Redesigning a minibinder against general stress protein 26

The starting design is a 78-residue minibinder with three helices, set against general stress protein 26 from Bacilli.

Target sequence: MDALQTAKQILDHSNVGTMATVYKGKPHSRYMTFFHDELTLYTATSKDTDKVDELQNNPYTHILIGYDGDGVGDTYLEILGETTVSDDESMKEKVWNEKLEGWFEGPDDPKLVILKISPQSMRVMNKKGQAPQEVTL

Starting design: GLSPAERAAIRRYIYRKAIEIIDELAREEGVTPDNVTLADLRRLASRVVALVGKDPYAKYFKLTEDEALFLVTFFFNR

Here is the predicted structure of the unmutated complex.
């Protein structure tokens, strides 16, 4: 299976990954839940969080997604991305799903923002017997 | 059967119940945004599914492991 097909399968079956941001020249990471459209990733969050302020200052992010804790051969995806912080109503409606009802009043909730992560590079990692494989974007 | 509005209300109730359970479990286990691991997220998600499944309304809306994982992950990084 080629790297592009592997990346799509990882994104289809894994929603949780790490997202690194930069704060005062230092990296900060946390686990986030991601949605995807093709190879573009989206995550919903509250505008009142530190990660939003950090990304508005430096939009670059690094994501690891798909690792299940199984060690060697547990293939995952590495993504270098550029993030747009959006409070645009159409973007919030595009990403909205019912699981967010536990946290937000609806897609027009003023606290809701969408992080759109446009991939700059993407690699399939930890495939047994293989070096990292660049995904053609 | 149930109307679409009743199904939506049950779904919202189950999500809120799940979030309450996540909060209780996180406090009991000492899991915080500063120490949470992927294993913690998955373990909490499985426990949330099991505990929410005991609610009388769970027969109308079954919380999946993926949905629970979403809620657990969001709880720590909303």
């Amino acid at each position: 299976m080629d790297a592009l097909q592997t990346a799509k399968q990882i994104l289809d079956h894994s929603n949780v990954g790490t997202m690194a941001t930069v704060y005062k020249g230092k990296p900060h990471s946390r686990y986030m839940t991601f949605f995807h459209d093709e190879l573009t990733l989206y995550t919903a969050t509250s505008k009142d969080t530190d990660k939003v302020d950090e990304l508005q200052n430096n939009p670059y992010t690094h994501i690891l997604i798909g690792y299940d804790g199984d060690g060697v051969g547990d293939t995952y995806l590495e993504i270098l991305g550029e993030t747009t912080v959006s409070d645009d109503e159409s973007m919030k409606e595009k990403v909205w799903n019912e699981k967010l009802e536990g946290w937000f009043e609806g897609p027009d909730d003023p606290k809701l923002v969408i992080l759109k992560i446009s991939p700059q590079s993407m690699r399939v990692m930890n495939k047994k017997g293989q070096a990292p494989q660049e995904v053609t974007l | 059967g149930l109307s679409p509005a009743e199904r939506a209300a049950i779904r919202r109730y189950i999500y809120r119940k799940a979030i309450e359970i996540i909060d209780e479990l996180a406090r009991e286990e000492g899991v915080t945004p500063d120490n949470v691991t992927l294993a913690d997220l998955r373990r909490l998600a499985s426990r949330v599914v099991a505990l929410v499944g005991k609610d009388p309304y769970a027969k109308y809306f079954k919380l999946t492991e993926d949905e629970a994982l979403f809620l657990v992950t969001f709880f720590f990084n909303r």

The binder's first helix lies along a target helix running from Glu98 to Trp103, while its second reaches target Tyr31 and Asp68. Its third rests against that same target helix and against strand residues including Val16, Met32, Thr33 and Thr45, and its tail extends to target Lys51. All structures and binding effects described here, however plausible, are computed rather than measured. Each trial alters the template, meaning the best design so far, and is compared with it.

Trial 1. The swap is histidine in place of Phe61, a binder loop residue with no lasting contact with the target. The variant shows a predicted gain in affinity and becomes the template. His61 makes no lasting contact either, and binder Phe74 loses touch with target Ala44, so the contacts do not explain the gain.

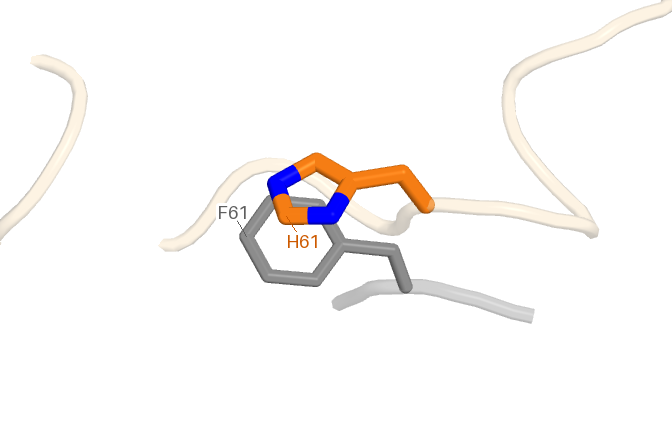
Histidine (orange) in place of Phe61 (gray), with no target residue (blue in the close-ups) near enough to draw. Only one of the repeated predictions is pictured each time, with dashes for its possible hydrogen bonds; the text follows the consensus of the predictions, so the two can differ.

Trial 2. The binder takes glutamate in place of Arg11, arginine in place of Phe70, threonine in place of Asn77 and lysine in place of Arg78. Arg11, in the first helix, pairs with target Glu101, and Phe70, in the third, rests on target Thr33, Lys99 and Leu100. In the tail, Asn77 meets target Arg30, Met32 and Lys51, while Arg78 only grazes the surface. The predicted hold on the target is far looser. No reliable bound structure emerges, and no single swap can be blamed.

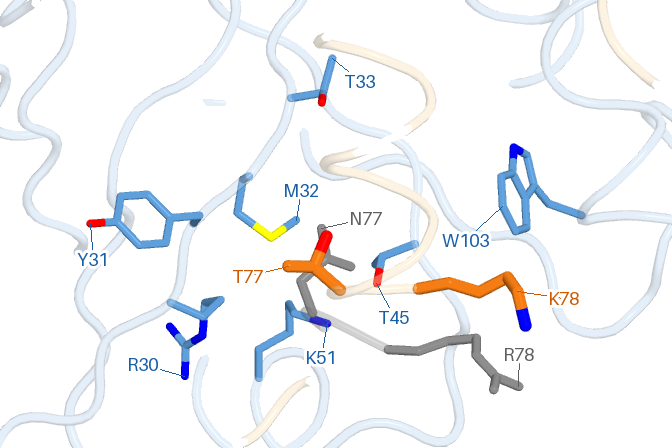
Threonine in place of Asn77 and lysine in place of Arg78, near target Arg30, Met32, Lys51 and Trp103.

Trial 3. Histidine goes in place of Leu71, a third-helix residue that just brushes target Lys99 and Trp103. The target is expected to find this binder a tighter partner, and it becomes the template. His71 lies against target Lys99 and hydrogen-bonds to Trp103. The likely advantage is a ring that can both pack and make a polar bond, which leucine's side chain cannot.

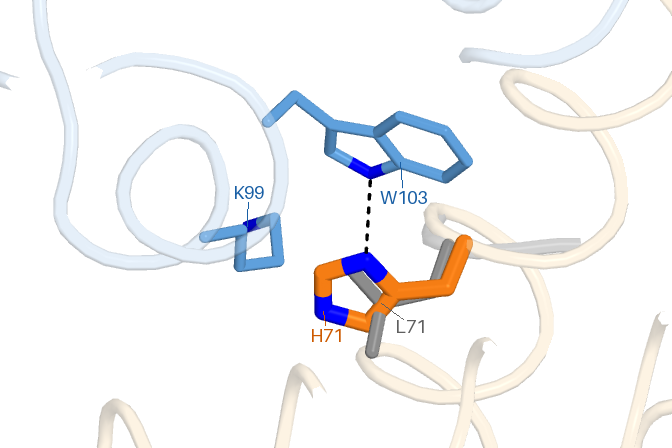
Histidine in place of Leu71, beside target Lys99 and Trp103.

Trial 4. Aspartate goes in place of Glu67, which leans from the third helix onto target Lys99. Once it is introduced, the design is predicted to bind more weakly. Asp67 keeps both the charge and the contact, but its shorter side chain may meet the lysine less comfortably.

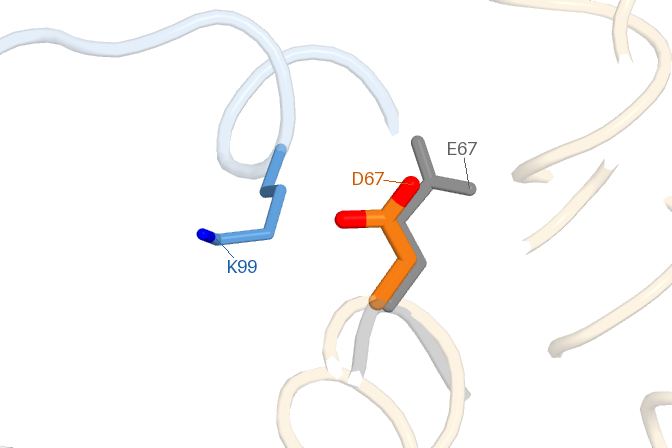
Aspartate in place of Glu67, beside target Lys99.

Trial 5. The first helix receives glutamine in place of Arg16, which touches target Gly102 and forms a salt bridge with Glu105. Computed affinity is about the same, and the template stays. Gln16 hydrogen-bonds to the backbone of target Gly102, and binder Tyr15 gains contact with target Glu101 and Gly102, perhaps offsetting the lost charge pair.

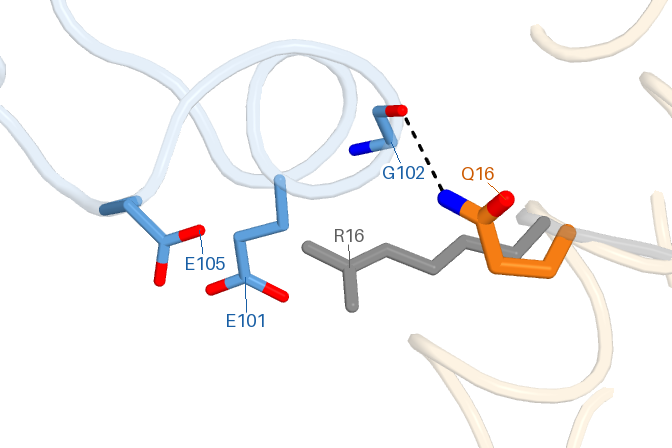
Glutamine in place of Arg16, with target Glu101, Gly102 and Glu105.

Trial 6. The swaps are arginine in place of Tyr15, leucine in place of Ile19, leucine in place of Phe74 and glutamine in place of Arg78. In the first helix, Tyr15 covers target Glu98 and Lys99, and Ile19 covers target Gly102 and Trp103. Phe74, in the third, sits among target Thr45, Trp103 and Phe104, while Arg78 bonds to target Lys51 backbone to backbone. The modelled grip is much looser, with no trustworthy placement of the binder. Disturbing several packing residues together is a plausible cause.

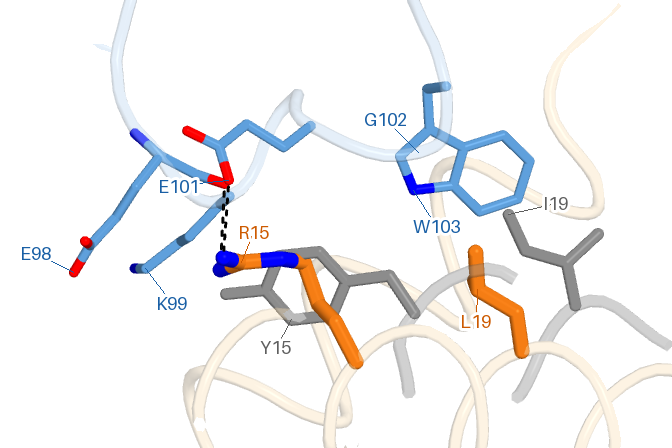
Arginine in place of Tyr15 and leucine in place of Ile19, with target Glu98, Lys99, Gly102 and Trp103.

Trial 7. Serine goes in place of Phe70, whose ring rests on target Thr33, Lys99 and Leu100. With this swap, the target is predicted to have a far looser partner. Ser70 only skims target Thr33 and Lys99, and binder Tyr15, Arg16 and Arg78 also lose contacts. A small polar group probably cannot replace the ring's broad nonpolar surface.

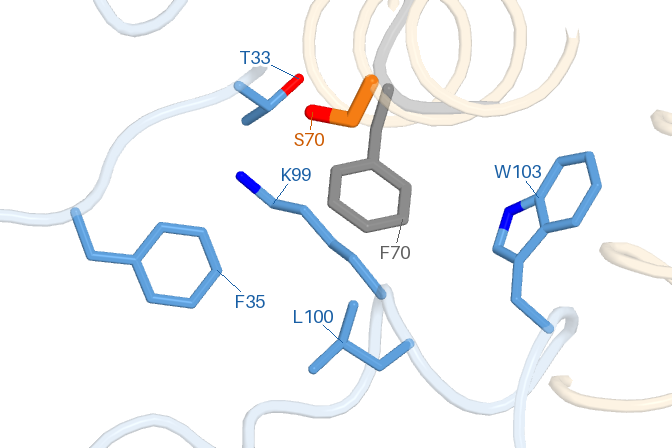
Serine in place of Phe70, with target Thr33, Phe35, Lys99 and Leu100.

Trial 8. Isoleucine goes in place of Phe74, the ring lodged among target Thr45, Trp103 and Phe104. The design becomes a weaker binder in the prediction. Of those partners, Ile74 keeps only Trp103, which suggests that this site needs reach and shape as well as hydrophobicity.

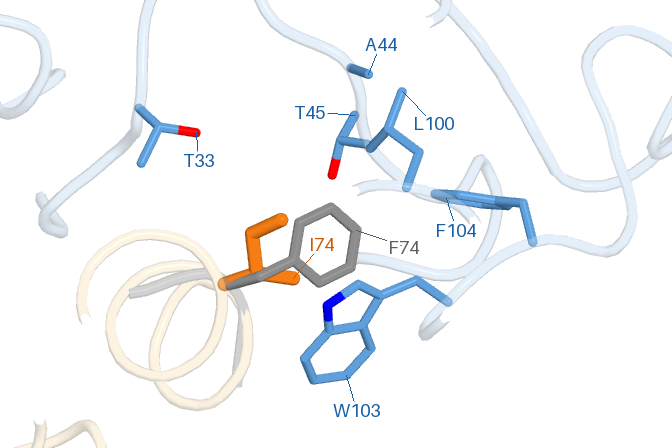
Isoleucine in place of Phe74, with target Thr45, Trp103 and Phe104.

Trial 9. This trial combines histidine in place of Arg11, methionine in place of Ile19, isoleucine in place of His71 and tyrosine in place of Asn77. Arg11 forms salt bridges with target Glu98 and Glu101, Ile19 and His71 both engage target Trp103, and Asn77 hydrogen-bonds to target Lys51. The variant shows a large loss in predicted affinity. Its bound position is too uncertain to read contacts from, though removing those polar partners may contribute.

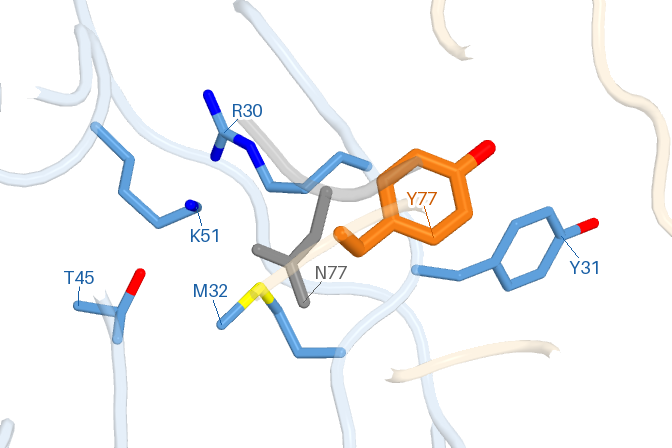
Tyrosine in place of Asn77, with target Arg30, Tyr31, Met32 and Lys51.

Trial 10. The only swap is leucine in place of Ile19, which lies over target Gly102 and Trp103. The computed hold is looser. Leu19 keeps target Trp103 but leaves Gly102, and the salt bridge from binder Arg16 to target Glu105 disappears. Isoleucine branches nearer the backbone and may better fill the space beside the glycine.

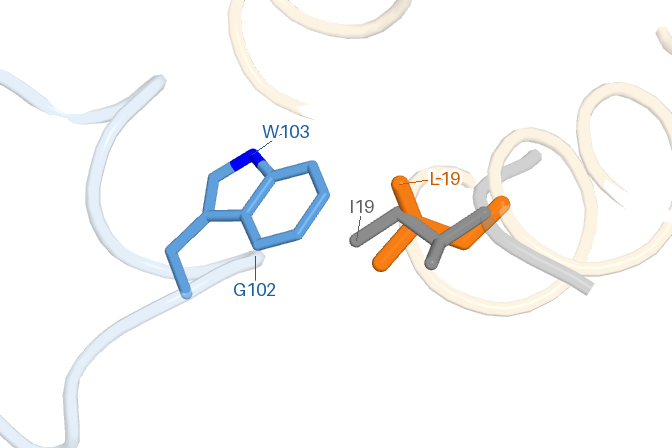
Leucine in place of Ile19, beside target Gly102 and Trp103.

Trial 11. The binder takes glutamate in place of Tyr15, tryptophan in place of Arg16, and leucine in place of both Phe70 and Phe74. The first pair contacts target Glu98, Lys99, Gly102 and Glu105, and the phenylalanines span the target's strands and helix. The target is expected to find this a much looser partner. Glu15 forms a salt bridge with target Lys99, Trp16 makes only glancing contact, and both leucines meet target Thr33, but Leu74 misses target Thr45 and Phe104. The new contacts apparently fail to repay those lost, though each swap's share is unknown.

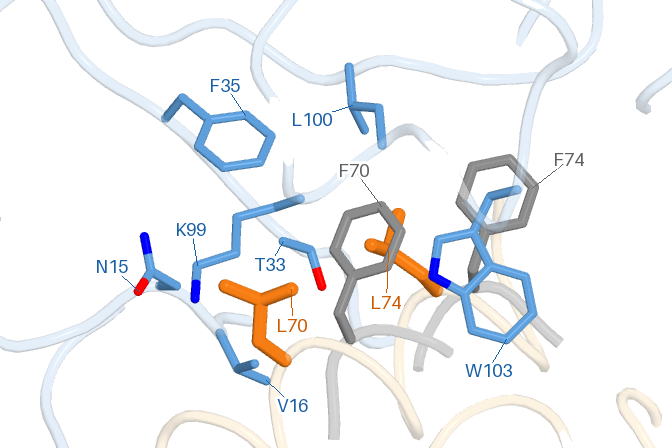
Leucine in place of Phe70 and Phe74, with target Asn15, Thr33, Lys99, Leu100 and Trp103.

Trial 12. Tyrosine in place of Phe74 adds a hydroxyl to the ring that meets target Thr45, Trp103 and Phe104. Once it is introduced, predicted binding is far weaker. Tyr74 keeps the aromatic neighbours but loses target Thr45, and binder Asn77 lets go of target Lys51. The site probably lacks room or a bonding partner for the hydroxyl.

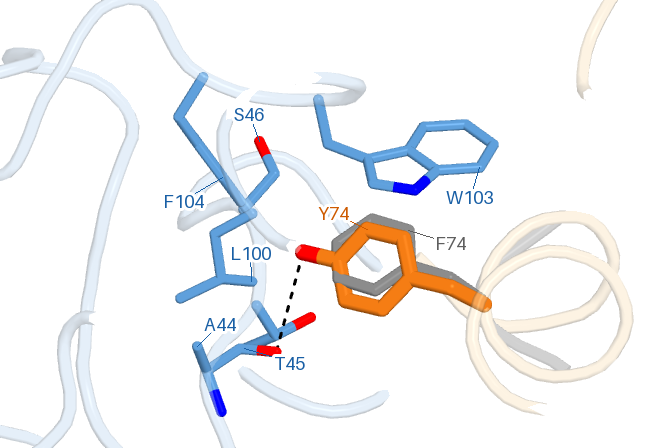
Tyrosine in place of Phe74, with target Ala44, Thr45, Ser46, Trp103 and Phe104.

Trial 13. The swaps are arginine in place of Tyr15, leucine in place of Thr73, aspartate in place of Phe75 and isoleucine in place of Arg78. In the third helix, Thr73 touches target Tyr31 and Met32, and Phe75 touches target Trp103. Tyr15 covers target Glu98 and Lys99, and Arg78 bonds to the backbone of target Lys51. Computed affinity falls steeply. Arg15 pairs with target Glu98 and Glu101 while binder Arg11 loses its bridge to the latter. Leu73 meets target Val16 and Tyr31, and Ile78 meets target Ser46. Asp75 sets a charge against target Trp103, one possible cost among several.

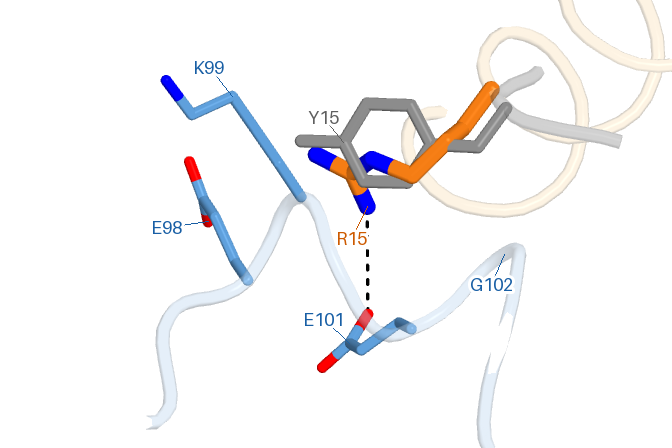
Arginine in place of Tyr15, with target Glu98, Lys99 and Glu101.

Trial 14. The binder takes alanine in place of both Glu20 and Gly53, lysine in place of Arg42 and isoleucine in place of Thr73. Glu20 and Gly53, in the first and second helices, make no persistent target contact. Arg42, in the second, holds target Asp68 by a salt bridge and a bond to its backbone, and Thr73 touches target Tyr31 and Met32. The predicted hold is tighter, and all four swaps enter the template. Lys42 keeps only the backbone bond, while Ile73 adds target Val16 to threonine's contacts. Better nonpolar packing may help, as may alanine's preference for helices, but the effects cannot be separated.

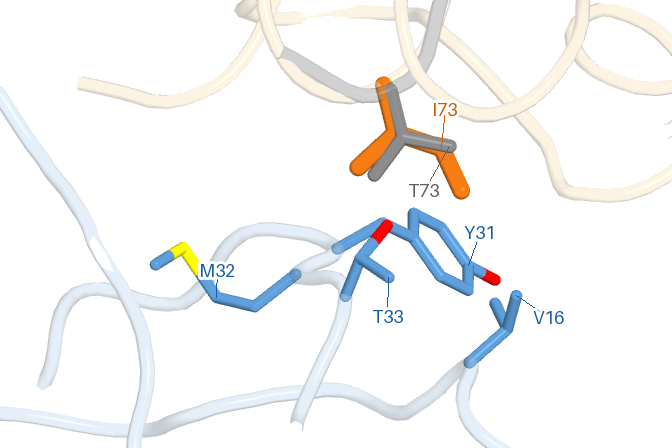
Isoleucine in place of Thr73, with target Val16, Tyr31, Met32 and Thr33.

Trial 15. Tyrosine goes in place of Phe70, which still rests on target Thr33, Lys99 and Leu100. The target is predicted to find an essentially unchanged partner, so the template keeps phenylalanine. Tyr70 touches the same residues, suggesting that the ring does the work and that this site can accommodate a hydroxyl.

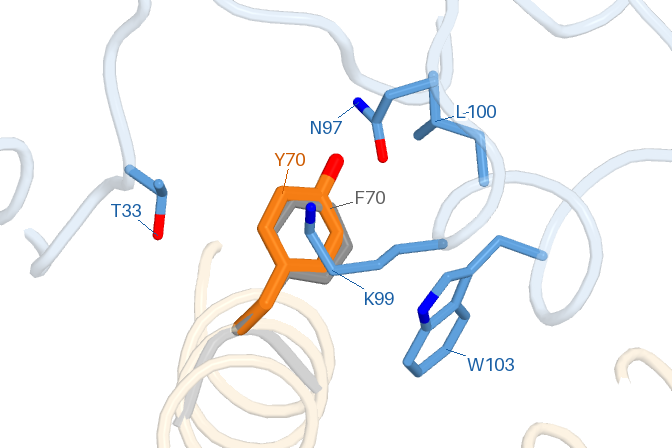
Tyrosine in place of Phe70, with target Thr33, Asn97, Lys99 and Leu100.

Trial 16. Alanine goes in place of His71, which lies against target Lys99 and hydrogen-bonds to Trp103. The design becomes a weaker binder as modelled. Ala71 scarcely reaches target Trp103, and the loss of both packing and hydrogen bond is the likely reason.

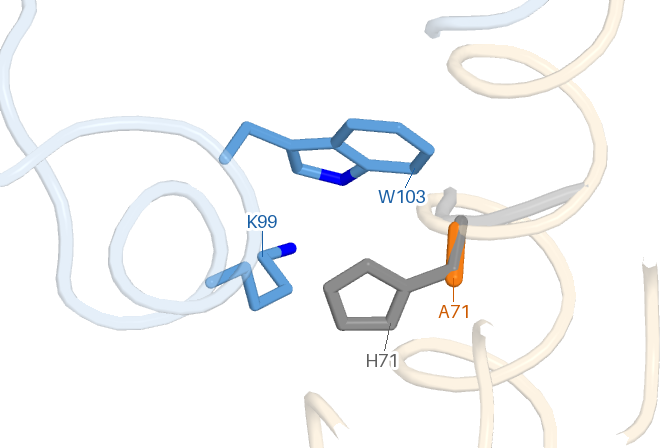
Alanine in place of His71, beside target Lys99 and Trp103.

Trial 17. Leucine in place of His71 restores the starting residue where histidine engages target Lys99 and Trp103. The variant shows a loss in predicted affinity. Leu71 presses against target Trp103 but has neither the hydrogen bond nor the Lys99 contact. As in trial 3, bulk alone seems not to match histidine.

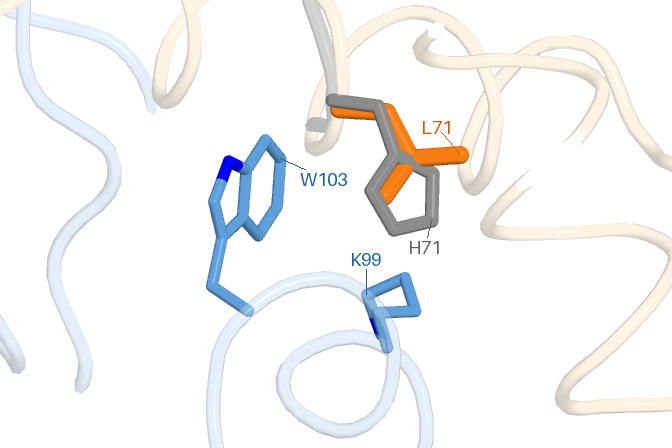
Leucine in place of His71, beside target Lys99 and Trp103.

Trial 18. Alanine goes in place of Phe70, the ring on target Thr33, Lys99 and Leu100. The expected hold is looser. Ala70 merely grazes target Lys99, and binder His71 trades its hydrogen bond with target Trp103 for one with the Lys99 backbone. The ring probably both fills space and helps position its neighbour.

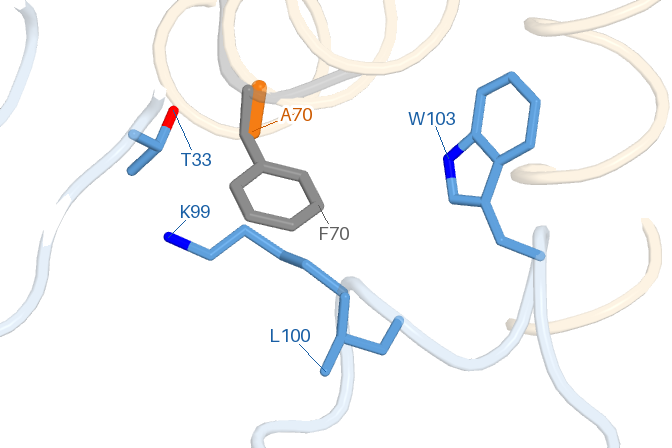
Alanine in place of Phe70, with target Thr33, Lys99, Leu100 and Trp103.

The best design overall is the template from trial 14, which is predicted to bind far better than the start and has a confidently modelled interface. Its new residues are Ala20, Lys42, Ala53, His61, His71 and Ile73.

Final design: GLSPAERAAIRRYIYRKAIAIIDELAREEGVTPDNVTLADLKRLASRVVALVAKDPYAKYHKLTEDEALFHVIFFFNR

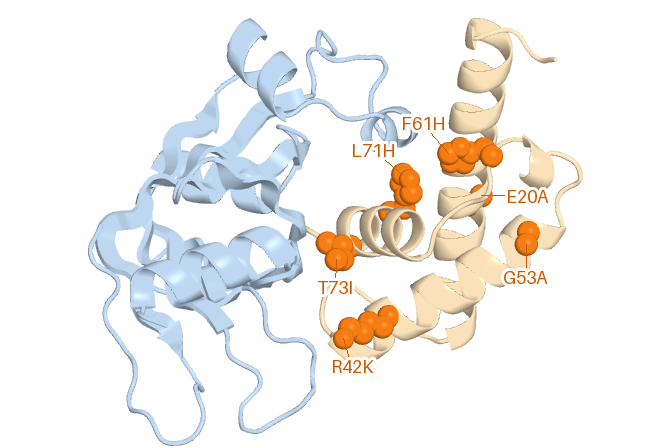
The whole final complex, with the target pale blue, the binder pale orange and the side chains that differ from the start as orange spheres.

The predictions favor a binder that surrounds target Trp103 and covers the neighbouring strands with nonpolar side chains. On the binder's third helix, position 74 calls for phenylalanine, position 70 for an aromatic ring, either phenylalanine or tyrosine, and position 71 for histidine, which both packs and hydrogen-bonds. Glutamate is preferred to aspartate at binder position 67, and isoleucine to leucine at 19, while 16 accepts arginine or glutamine.

The favored design also sets Ile73 on target Val16, Tyr31 and Met32, Arg11 against target Glu98 and Glu101, Tyr15 and Phe75 on the target helix, and Asn77 by target Lys51, although these binder positions are varied only in combinations. The predictions argue against small residues at binder positions 70 and 71, against isoleucine or an added hydroxyl at 74, and against replacing several of the main packing residues at once, even when new salt bridges form.